# A minibinder for the VRR-NUC domain protein of Anaerotruncus

This site asks a binder to do two jobs at once. Much of the surface is helical and greasy, with exposed tryptophan, leucine and methionine side chains that call for hydrophobic partners. Acidic residues, a lysine and polar glutamines lie among them, and these reward charge and hydrogen bonding. A binder has to cover the first kind of surface without leaving the second unsatisfied.

The target is the VRR-NUC domain-containing protein from Anaerotruncus, possibly one domain of it. The binder is a 72-residue minibinder.

Target sequence: MPIPTESEEQQQLFLWAQWMEGQHPELALLHHIPNEGKRSKATGGRLVAEGLRKGVPDICLPVPNAIYHGLYIELKRINGRASEDQKRWISALNNQGYRAAICFGWDEAAKVIMSYLNIKGGPHHVEE

Starting design: DERLRARSLIYQLIKKSLRAQKEEAGADPDDPDFRPSRYPGLDPSDDPAYRLMMAFLFEGESDFAAMRELLR

This is the structural model for those sequences.
């Protein structure tokens, strides 16, 4: 079986998340932060001036739990590798009280998300 | 690779489950903005996709043949 691309992993993760909203409605807030892509020099310069940052994790769940302020995920294909910029962002976010992780494959990301949402004692765990 | 095969099976079952929910609700089967309600008329634990996903993610099951046996 061919190894899925990073894009395919992300598409599969978001289909999983859409389906899992039936159990965890807060997954409606899971979203992609589009920091990468081919651009003209003019477009790239404008986006940087507007605050685009290299290495920001691709995925955010802005839902607090009892321990963390929110969740960030850098999603990679199974045989992928995080850049040094991505590793710095992950570390900085963890230092600020977020859960931030690099995940290789949509299934690793799904496990992290499910574990994150299962941390009890927060004000948002009122329905199952 | 057993992981890849297991993930592919689970993903296909998820797609089937979500498409069925869209069809039951009268939604466009390709609508990326469809918001599932709680599983109408079904307990999530009765969904084969849910059972297999949970076994794979949290119970350490990654053997494709064993996972297919769980669906029986």
């Amino acid at each position: 079986m061919p190894i899925p691309t990073e894009s395919e992993e992300q598409q599969q993760l978001f289909l999983w998340a859409q389906w899992m909203e039936g159990q965890h409605p807060e997954l409606a807030l899971l979203h992609h932060i589009p920091n990468e892509g081919k651009r003209s020099k003019a477009t790239g310069g404008r986006l940087v001036a507007e605050g685009l940052r290299k290495g920001v994790p691709d995925i955010c769940l802005p839902v607090p739990n009892a321990i963390y302020h929110g969740l960030y995920i850098e999603l990679k294909r199974i045989n992928g590798r995080a850049s040094e910029d991505q590793k710095r962002w992950i570390s900085a976010l963890n230092n600020q009280g977020y859960r931030a992780a690099i995940c290789f494959g949509w299934d690793e990301a799904a496990k992290v998300i499910m574990s994150y949402l299962n941390i009890k004692g927060g004000p948002h765990h009122v329905e199952e | 690779d057993e992981r890849l095969r297991a993930r592919s099976l689970i993903y296909q079952l998820i797609k089937k489950s979500l498409r069925a929910q869209k069809e039951e609700a009268g939604a466009d089967p390709d609508d990326p903005d469809f918001r599932p309600s709680r599983y109408p008329g079904l307990d999530p634990s009765d969904d084969p996709a849910y059972r297999l996903m949970m076994a794979f993610l949290f119970e350490g099951e990654s053997d494709f043949a064993a996972m297919r046996e769980l669906l029986r």

The poses and binding effects described here are all computed; they are plausible, but nobody has measured them.

In the starting design, helix 1 of the binder runs along the target's Leu15, Trp16 and Trp19, with its first turns near the target's Trp106 and Asp107. A long loop passes the target's Gln18, Glu21 and Gln23. Helix 2 returns across Trp19 and Met20 to Asp107, Ala110, Lys111 and Met114. Each trial below is compared with the reference, meaning the best design so far.

## The connecting loop and Leu57

Trial 1 combines R5E + Y39D + P44A. It is a better predicted binder than the starting design and becomes the reference. On helix 1, Arg5 only grazes the target's Met1, while Glu5 rests against it more fully. In the loop, Tyr39 has a marginal touch on the target's Gly22, and Asp39 has no lasting contact. Ala44 stays against the target's Gln23, just as Pro44 does. Binder Met54 also picks up the target's Met114, while Leu57 gives up Lys111. These shifts are small and do not clearly explain the gain, which belongs to the three mutations together.

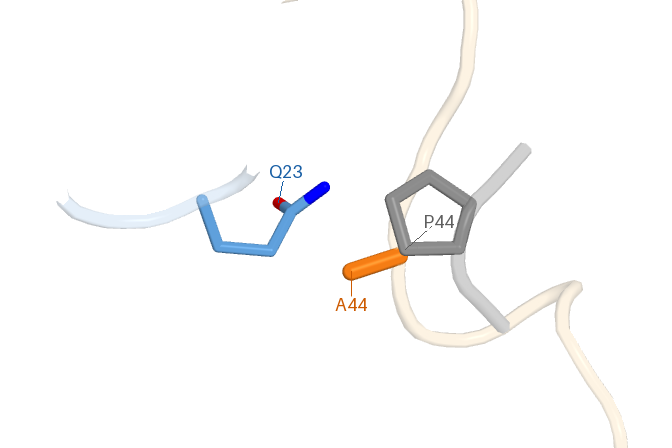
P44A beside the target's Gln23, with the old side chain in gray, the new one in orange and the target's residues in blue. Throughout, dashed lines are the polar contacts of just the one model drawn; the discussion ignores those that don't recur across predictions.

Trial 2 adds R35S + L42G + A44M to the reference. No clear change in binding is predicted, so the reference stays. Arg35 forms a salt bridge with the target's Glu21; Ser35 keeps only a hydrogen bond to it. Met44 spreads from Gln23 onto the target's Trp19, Met20 and Gly22, and its backbone hydrogen-bonds to Gln23. Gly42 skims Gly22 and Gln23, where Leu42 has no steady contact. The weaker pairing with Glu21 may offset the larger hydrophobic contact of Met44, but the trial cannot separate them.

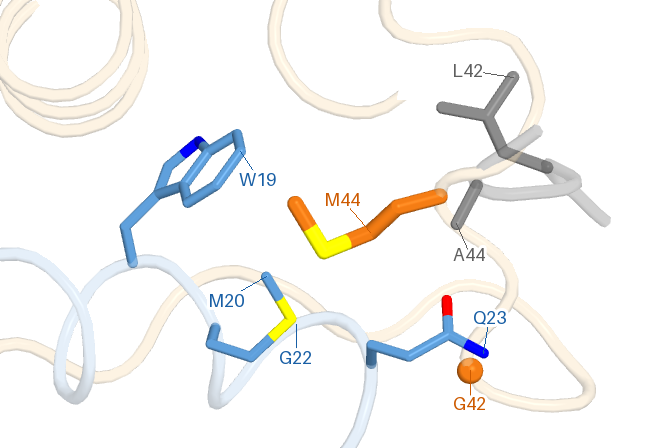
A44M and L42G near the target's Trp19, Met20, Gly22 and Gln23.

Trial 3 tests E5D + P32A + L57F. It is computed to be neither more nor less favorable than the reference, which is kept. Asp5, one carbon shorter than Glu5, loses the target's Met1. Ala32 keeps the hydrogen bond to the target's Gln18, as expected of a bond made by the binder's backbone. Phe57 on helix 2 holds Asp107 and Ala110 and adds the target's Trp106, Lys111 and Met114. Its neighbors give ground, though: Ile10 leaves Trp106, Met53 leaves Trp16 and Phe56 leaves Asp107. Those losses may cancel what the larger ring gains.

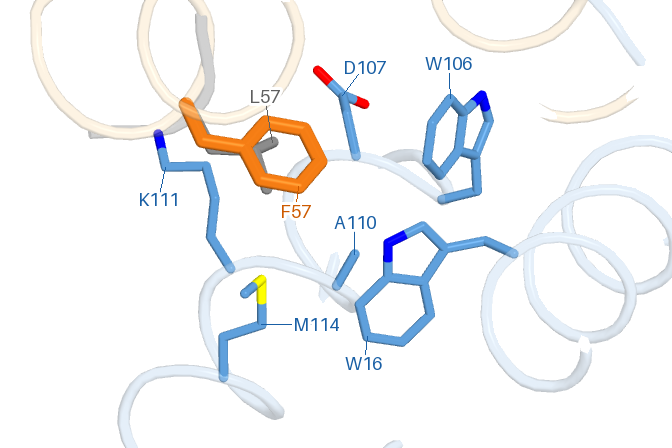
L57F among the target's Trp16, Trp106, Asp107, Ala110, Lys111 and Met114.

Trial 4 brings together P32Q + R35Y + L57Q. A large predicted loss follows, and the reference stands. The variant has no dependable modelled pose, so its new contacts cannot be read. In the reference, the backbone of Pro32 hydrogen-bonds to the target's Gln18, Arg35 pairs with Glu21, and Leu57 lies on Asp107 and Ala110. A polar glutamine in place of hydrophobic Leu57 may contribute, but the three mutations are not separated.

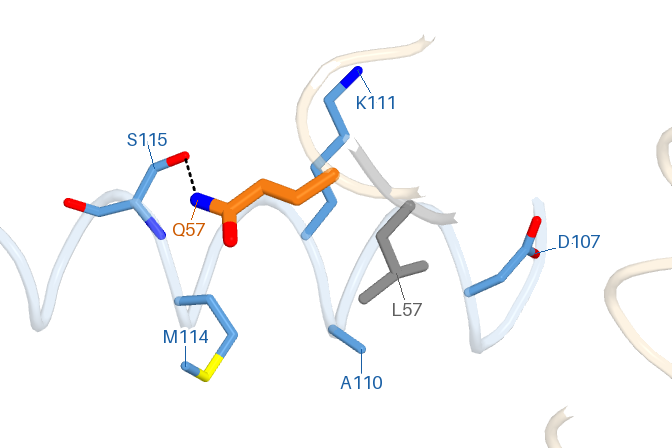
L57Q facing the target's Asp107, Ala110, Lys111, Met114 and Ser115.

## Helix 1 and the Trp106–Asp107 patch

Trial 5 changes R7H + I10K + M53Q. The result is expected to be a much weaker binder, and the reference is unchanged. Again the model gives no pose firm enough to compare. What is at stake is clear from the reference: Arg7 forms salt bridges with the target's Glu9 and Asp107, Ile10 lies against Trp106, and Met53 covers Trp16, Trp19 and Met20. Two of the three mutations put polar or charged groups where hydrophobic side chains meet tryptophans, a likely but unproven source of the loss.

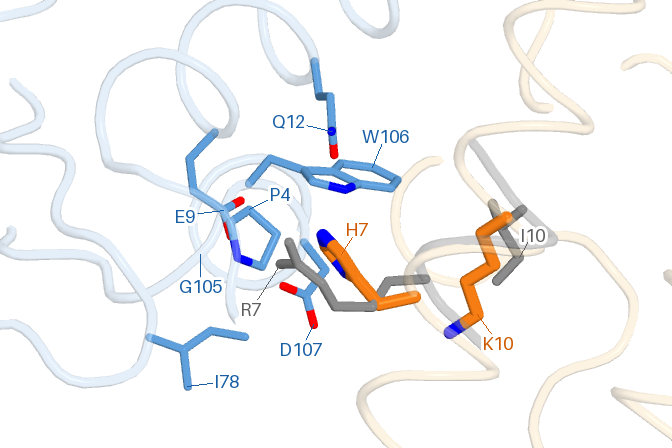
R7H and I10K laid onto the earlier design's pose, near the target's Pro4, Glu9, Gln12, Ile78, Gly105, Trp106 and Asp107.

Trial 6 introduces K22M + F34R + A44L. Predicted binding holds level, and the reference is retained. Met22 has the same faint touch on the target's Gln18 as Lys22. Arg34 preserves the backbone hydrogen bond to Gln18 that Phe34 makes. Leu44 reaches past Gln23 to the target's Trp19 and Met20 and gains a backbone hydrogen bond to Gln23, while Pro36 lets go of Glu21. The contacts do not show why Leu44's wider reach brings no predicted gain.

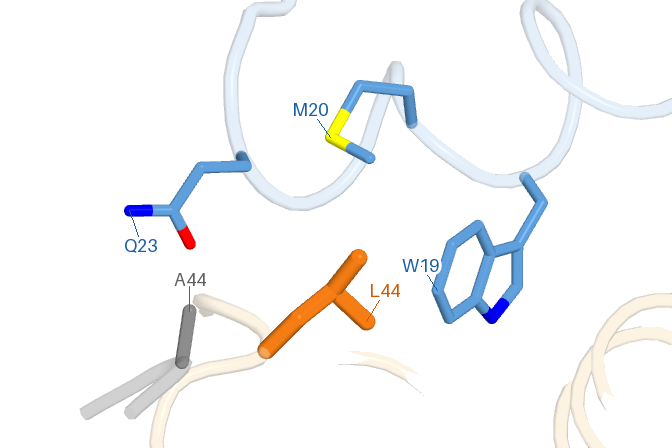
A44L near the target's Trp19, Met20 and Gln23.

Trial 7 pairs Y11F and D47N with F58M. It is computed to be on a par with the reference, which remains in place. Phe11 sits on the target's Gln12 and Leu15 exactly as Tyr11 does, so the hydroxyl seems dispensable here. Asn47 loses a slight touch on Trp19. On helix 2, Met58 keeps both of Phe58's partners, the target's Lys111 and Met114, as one hydrophobic side chain replacing another might.

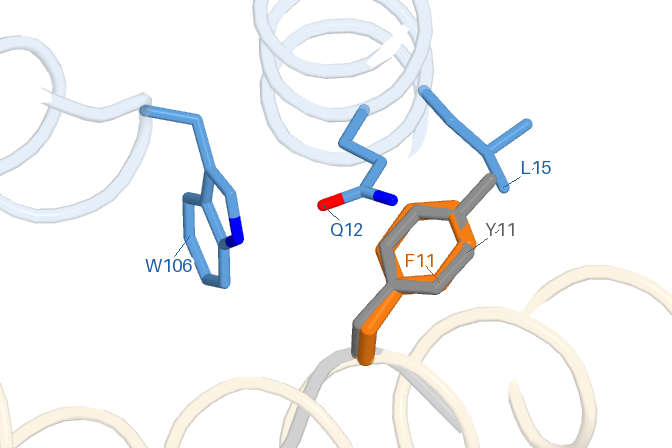
Y11F beside the target's Gln12, Leu15 and Trp106.

Trial 8 makes R3N + R35Y + F56H. No clear difference in binding is predicted, and the reference carries on. Arg3, near the start of helix 1, lies on the target's Ile78, hydrogen-bonds to the backbone of Phe104 and forms a salt bridge with Asp107; Asn3 keeps none of this. Tyr35 trades the salt bridge with Glu21 for a light touch on Gln18 and Glu21. His56 stays on Asp107 and adds a hydrogen bond to it. Binder Leu4 loses Met1 and Ile78, but Tyr11 and Ile14 both move onto Trp106, which may make up for part of the loss.

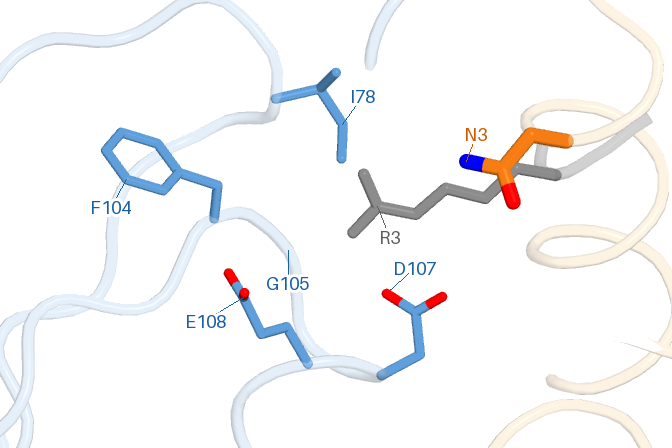
R3N near the target's Ile78, Phe104, Gly105, Asp107 and Glu108.

Trial 9 swaps K15R + Y50L + F56W. The prediction is again a near tie, leaving the reference as it was. Arg15 keeps Lys15's contact with the target's Leu15. Leu50 remains on Trp19 but drops Met20, which binder Pro40 now covers along with Trp19. Trp56 loses Asp107, and Ser17 loses its hydrogen bond to Trp19. Leucine is hydrophobic like the ring it replaces, which may be enough to satisfy Trp19.

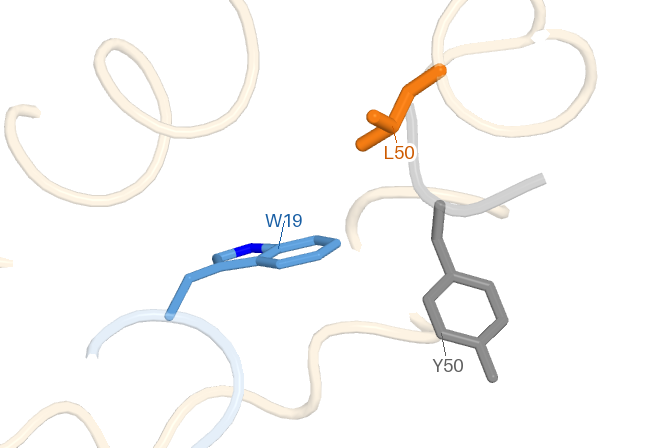
Y50L at the target's Trp19, with the old binder laid onto the new pose.

## Around the target's Trp19

Trial 10 joins I10G + P36H + A44S. It is a poorer predicted binder, so the reference is kept. Gly10 has no side chain to reach the target's Trp106, where Ile10 sits. His36 does well by its contacts: it hydrogen-bonds to the backbone of Gln18 and lies on Trp19, Glu21 and Gly22. Ser44 barely meets Gln23. Losing all hydrophobic bulk at position 10 may matter most, though the trial does not isolate it.

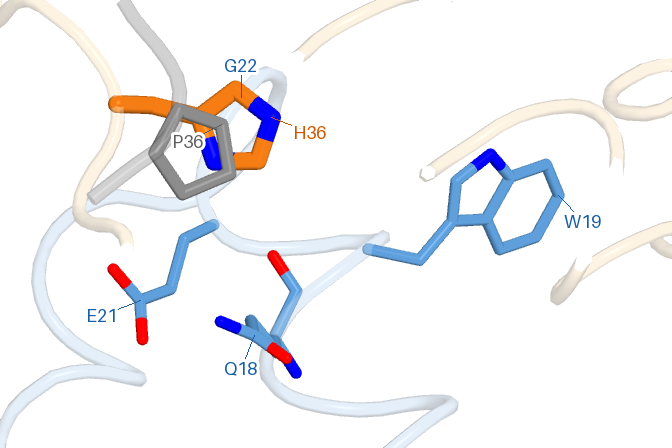
P36H near the target's Gln18, Trp19, Glu21 and Gly22.

Trial 11 applies E5D + S17Q + F56I. This one is computed to be far less favorable, and the reference survives. Asp5 only brushes the target's Met1. Gln17 still lies on Trp19 but lacks the hydrogen bond that Ser17 makes to it. Ile56 has no steady contact with Asp107, and Tyr50 moves from Trp19 to Gln23. Glutamine is bulkier than serine and may crowd the helix against Trp19; F56I could equally share the blame.

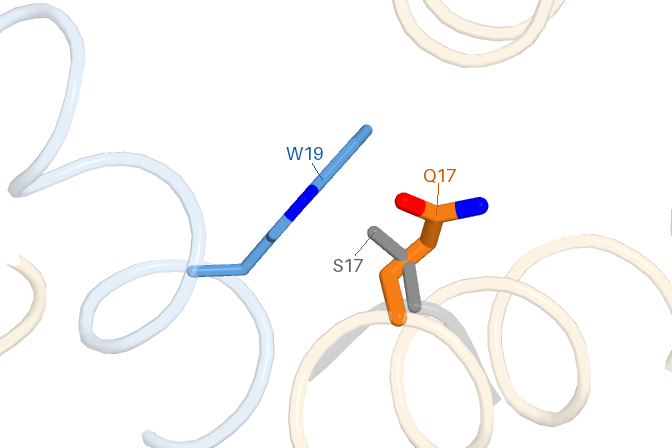
S17Q against the target's Trp19.

Trial 12 installs R7Y + M54F + F58D. A large loss is predicted, and the reference does not move. Tyr7 keeps Ile78, Trp106 and Asp107 and hydrogen-bonds to Glu9, but cannot form Arg7's salt bridges. Phe54 shifts from the target's Met114 to Met20. Asp58 loses both Lys111 and Met114. Hydrophobic Met58 holds those partners in trial 7 without a predicted penalty, so the small, charged aspartate is a plausible contributor.

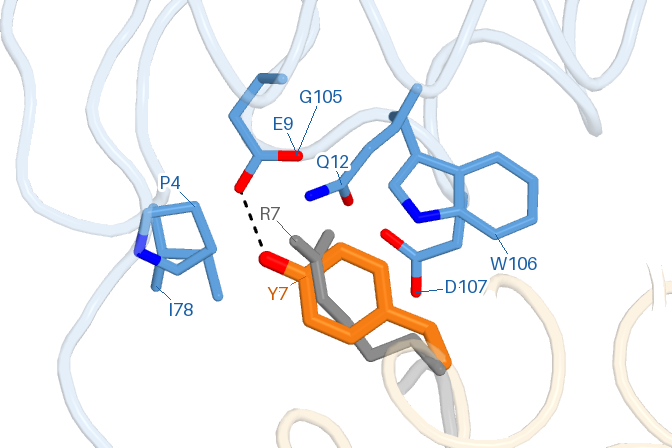
R7Y near the target's Pro4, Glu9, Gln12, Ile78, Gly105, Trp106 and Asp107.

Trial 13 uses L18M + P32Y + A44S. It is expected to bind about as well as the reference, which stays. Met18 covers the same three target residues as Leu18: Leu15, Gln18 and Trp19. Tyr32 retains the backbone hydrogen bond to Gln18, and Ser44 adds a hydrogen bond to Gln23. Elsewhere, Arg35 no longer lies against Glu21 and Met53 leaves Trp16. Leucine and methionine are similar in size and polarity, which may be why position 18 accepts either.

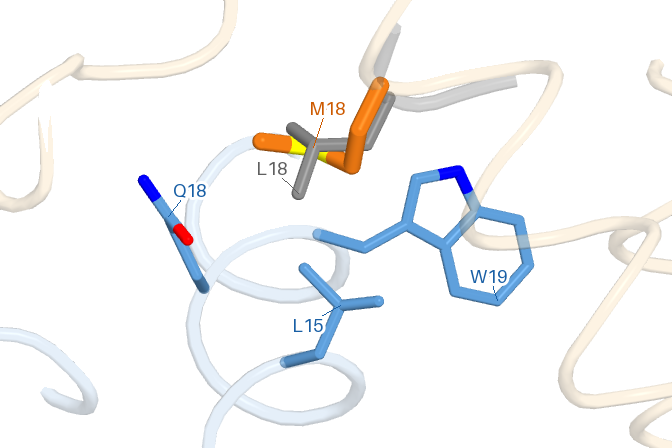
L18M over the target's Leu15, Gln18 and Trp19.

Trial 14 takes L18I + A44M + F56L. The outcome is a much poorer predicted binder, and the reference holds. Ile18 stays on the target's Leu15 and Trp19 but leaves Gln18. Met44 gains Trp19 and Met20, as in trial 2. Leu56 hardly meets Asp107, Ser17 pulls away from Trp19, and Arg35 and Pro36 lose their packing against Glu21. The branched shape of isoleucine may fit less well than leucine, but F56L is also a candidate.

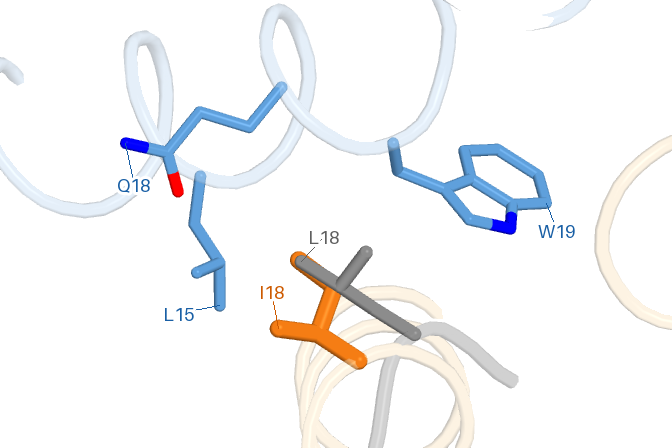
L18I over the target's Leu15, Gln18 and Trp19.

## The two ends of helix 1

Trial 15 sets R3Y + S17W + Q21W. It is predicted to be a weaker binder, and the reference remains. Tyr3 keeps Ile78 and hydrogen-bonds to Asp107, but loses the salt bridge and the bond to Phe104's backbone. Trp17 lies on the target's Trp19 without Ser17's hydrogen bond, and Trp21 has no steady contact. The backbone hydrogen bond from Phe34 to Gln18 also disappears. Bulk at position 17 is a possible cause, as in trial 11.

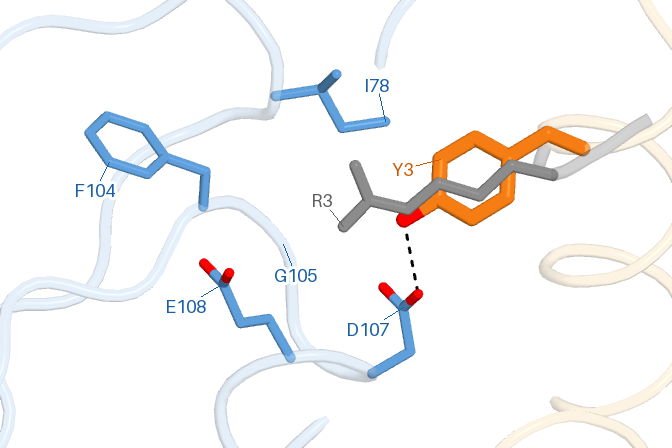
R3Y near the target's Ile78, Phe104, Gly105, Asp107 and Glu108.

Trial 16 has R7S + A44P + S62P. Predicted binding is essentially unchanged, and so is the reference. Ser7 gives up the salt bridges with Glu9 and Asp107 and the contact with Ile78, yet stays near Trp106 and Asp107. Pro44 rests on Gln23 as alanine does, and position 62 has no steady target contact either way. Tyr11 now reaches Trp106, and this aromatic contact may partly compensate.

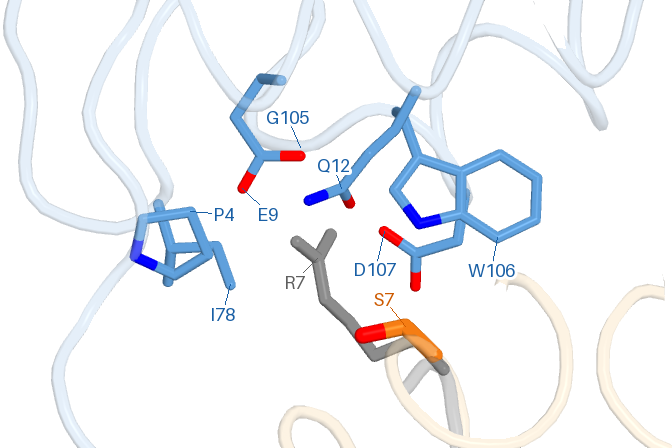
R7S near the target's Pro4, Glu9, Gln12, Ile78, Gly105, Trp106 and Asp107.

Trial 17 carries R7P + D33E + A49K. It too is computed to match the reference, which is kept. Pro7 loses the same salt bridges and, like Ser7, retains Trp106 and Asp107. Glu33 grazes Gln18 just as Asp33 does, and Lys49 has only a faint touch on Trp19. Tyr11 again gains Trp106, so a similar compensation is possible.

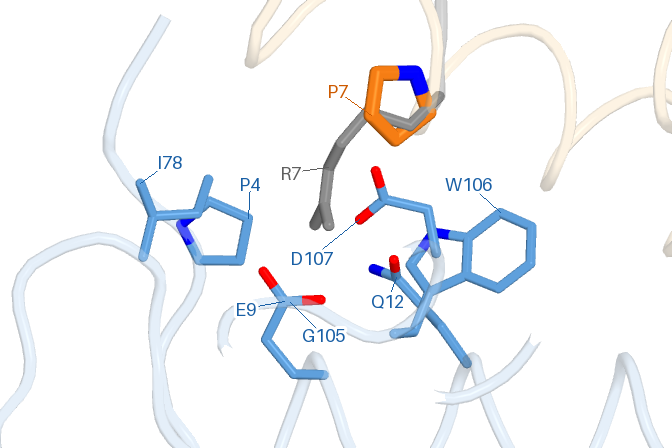
R7P near the target's Pro4, Glu9, Gln12, Ile78, Gly105, Trp106 and Asp107.

Trial 18 contains I10L + Q21M + R51E. A plain gain is predicted, and this design becomes the new reference. Met21, late in helix 1, settles on the target's Trp19, which Gln21 barely reaches; a hydrophobic side chain suits that ring better. Leu10 gives up Trp106, and position 51 has no steady target contact before or after. Ile14 adds Leu15, and Ser37 gains a hydrogen bond to Glu21. Met21 offers the clearest explanation, but the three mutations are not tested apart.

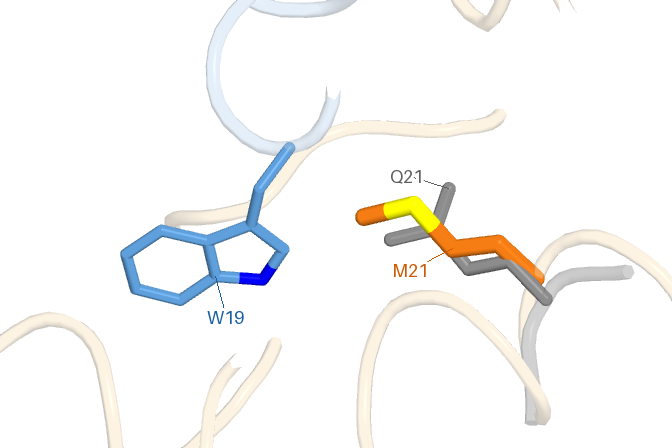
Q21M at the target's Trp19.

## The best design

The design from trial 18 is the overall best. It carries R5E + I10L + Q21M + Y39D + P44A + R51E and is expected to be a far stronger binder than the starting design, with a confidently modelled interface.

Best design: DERLEARSLLYQLIKKSLRAMKEEAGADPDDPDFRPSRDPGLDASDDPAYELMMAFLFEGESDFAAMRELLR

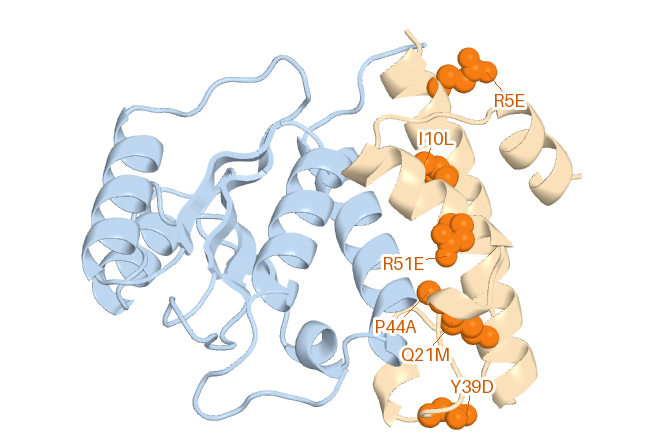
The whole complex, with the target in pale blue, the binder in pale orange and the side chains that differ from the start as orange spheres.

## What this target wants from a binder

The predictions favor a hydrophobic center over the target's Leu15, Trp16, Trp19 and Met20. Binder Ile14, Leu18, Met21, Tyr50 and Met53 supply it in the best design. Leucine or methionine serves at position 18, while isoleucine appears only in a losing combination. Tyrosine or leucine is tolerated at 50. Position 17 seems to prefer small serine, since both larger replacements come in losing trials.

Helix 2 needs hydrophobic side chains toward Asp107, Ala110, Lys111 and Met114: leucine or phenylalanine at 57, phenylalanine or methionine at 58. Glutamine at 57 and aspartate at 58 both occur in large predicted losses, though never alone. At 56, histidine and tryptophan pass without clear harm, while isoleucine and leucine sit in losing combinations. Position 10 favors a hydrophobic residue even without a steady contact; lysine and glycine there accompany losses.

The charged contacts are less decisive than they look. Arg3, Arg7 and Arg35 pair with target acids, yet some replacements at each cost nothing clear in the predictions. Keeping the arginines is reasonable, but they do not appear to carry the interface alone. Position 44 is permissive, and extra contact there brings no clear benefit.

The advice the predictions support is to cover the tryptophans with hydrophobic side chains, keep position 17 small, and avoid polar or charged groups at 10, 53, 57 and 58. Because every trial changes three residues, each of these lessons would be firmer if the mutations were tested singly.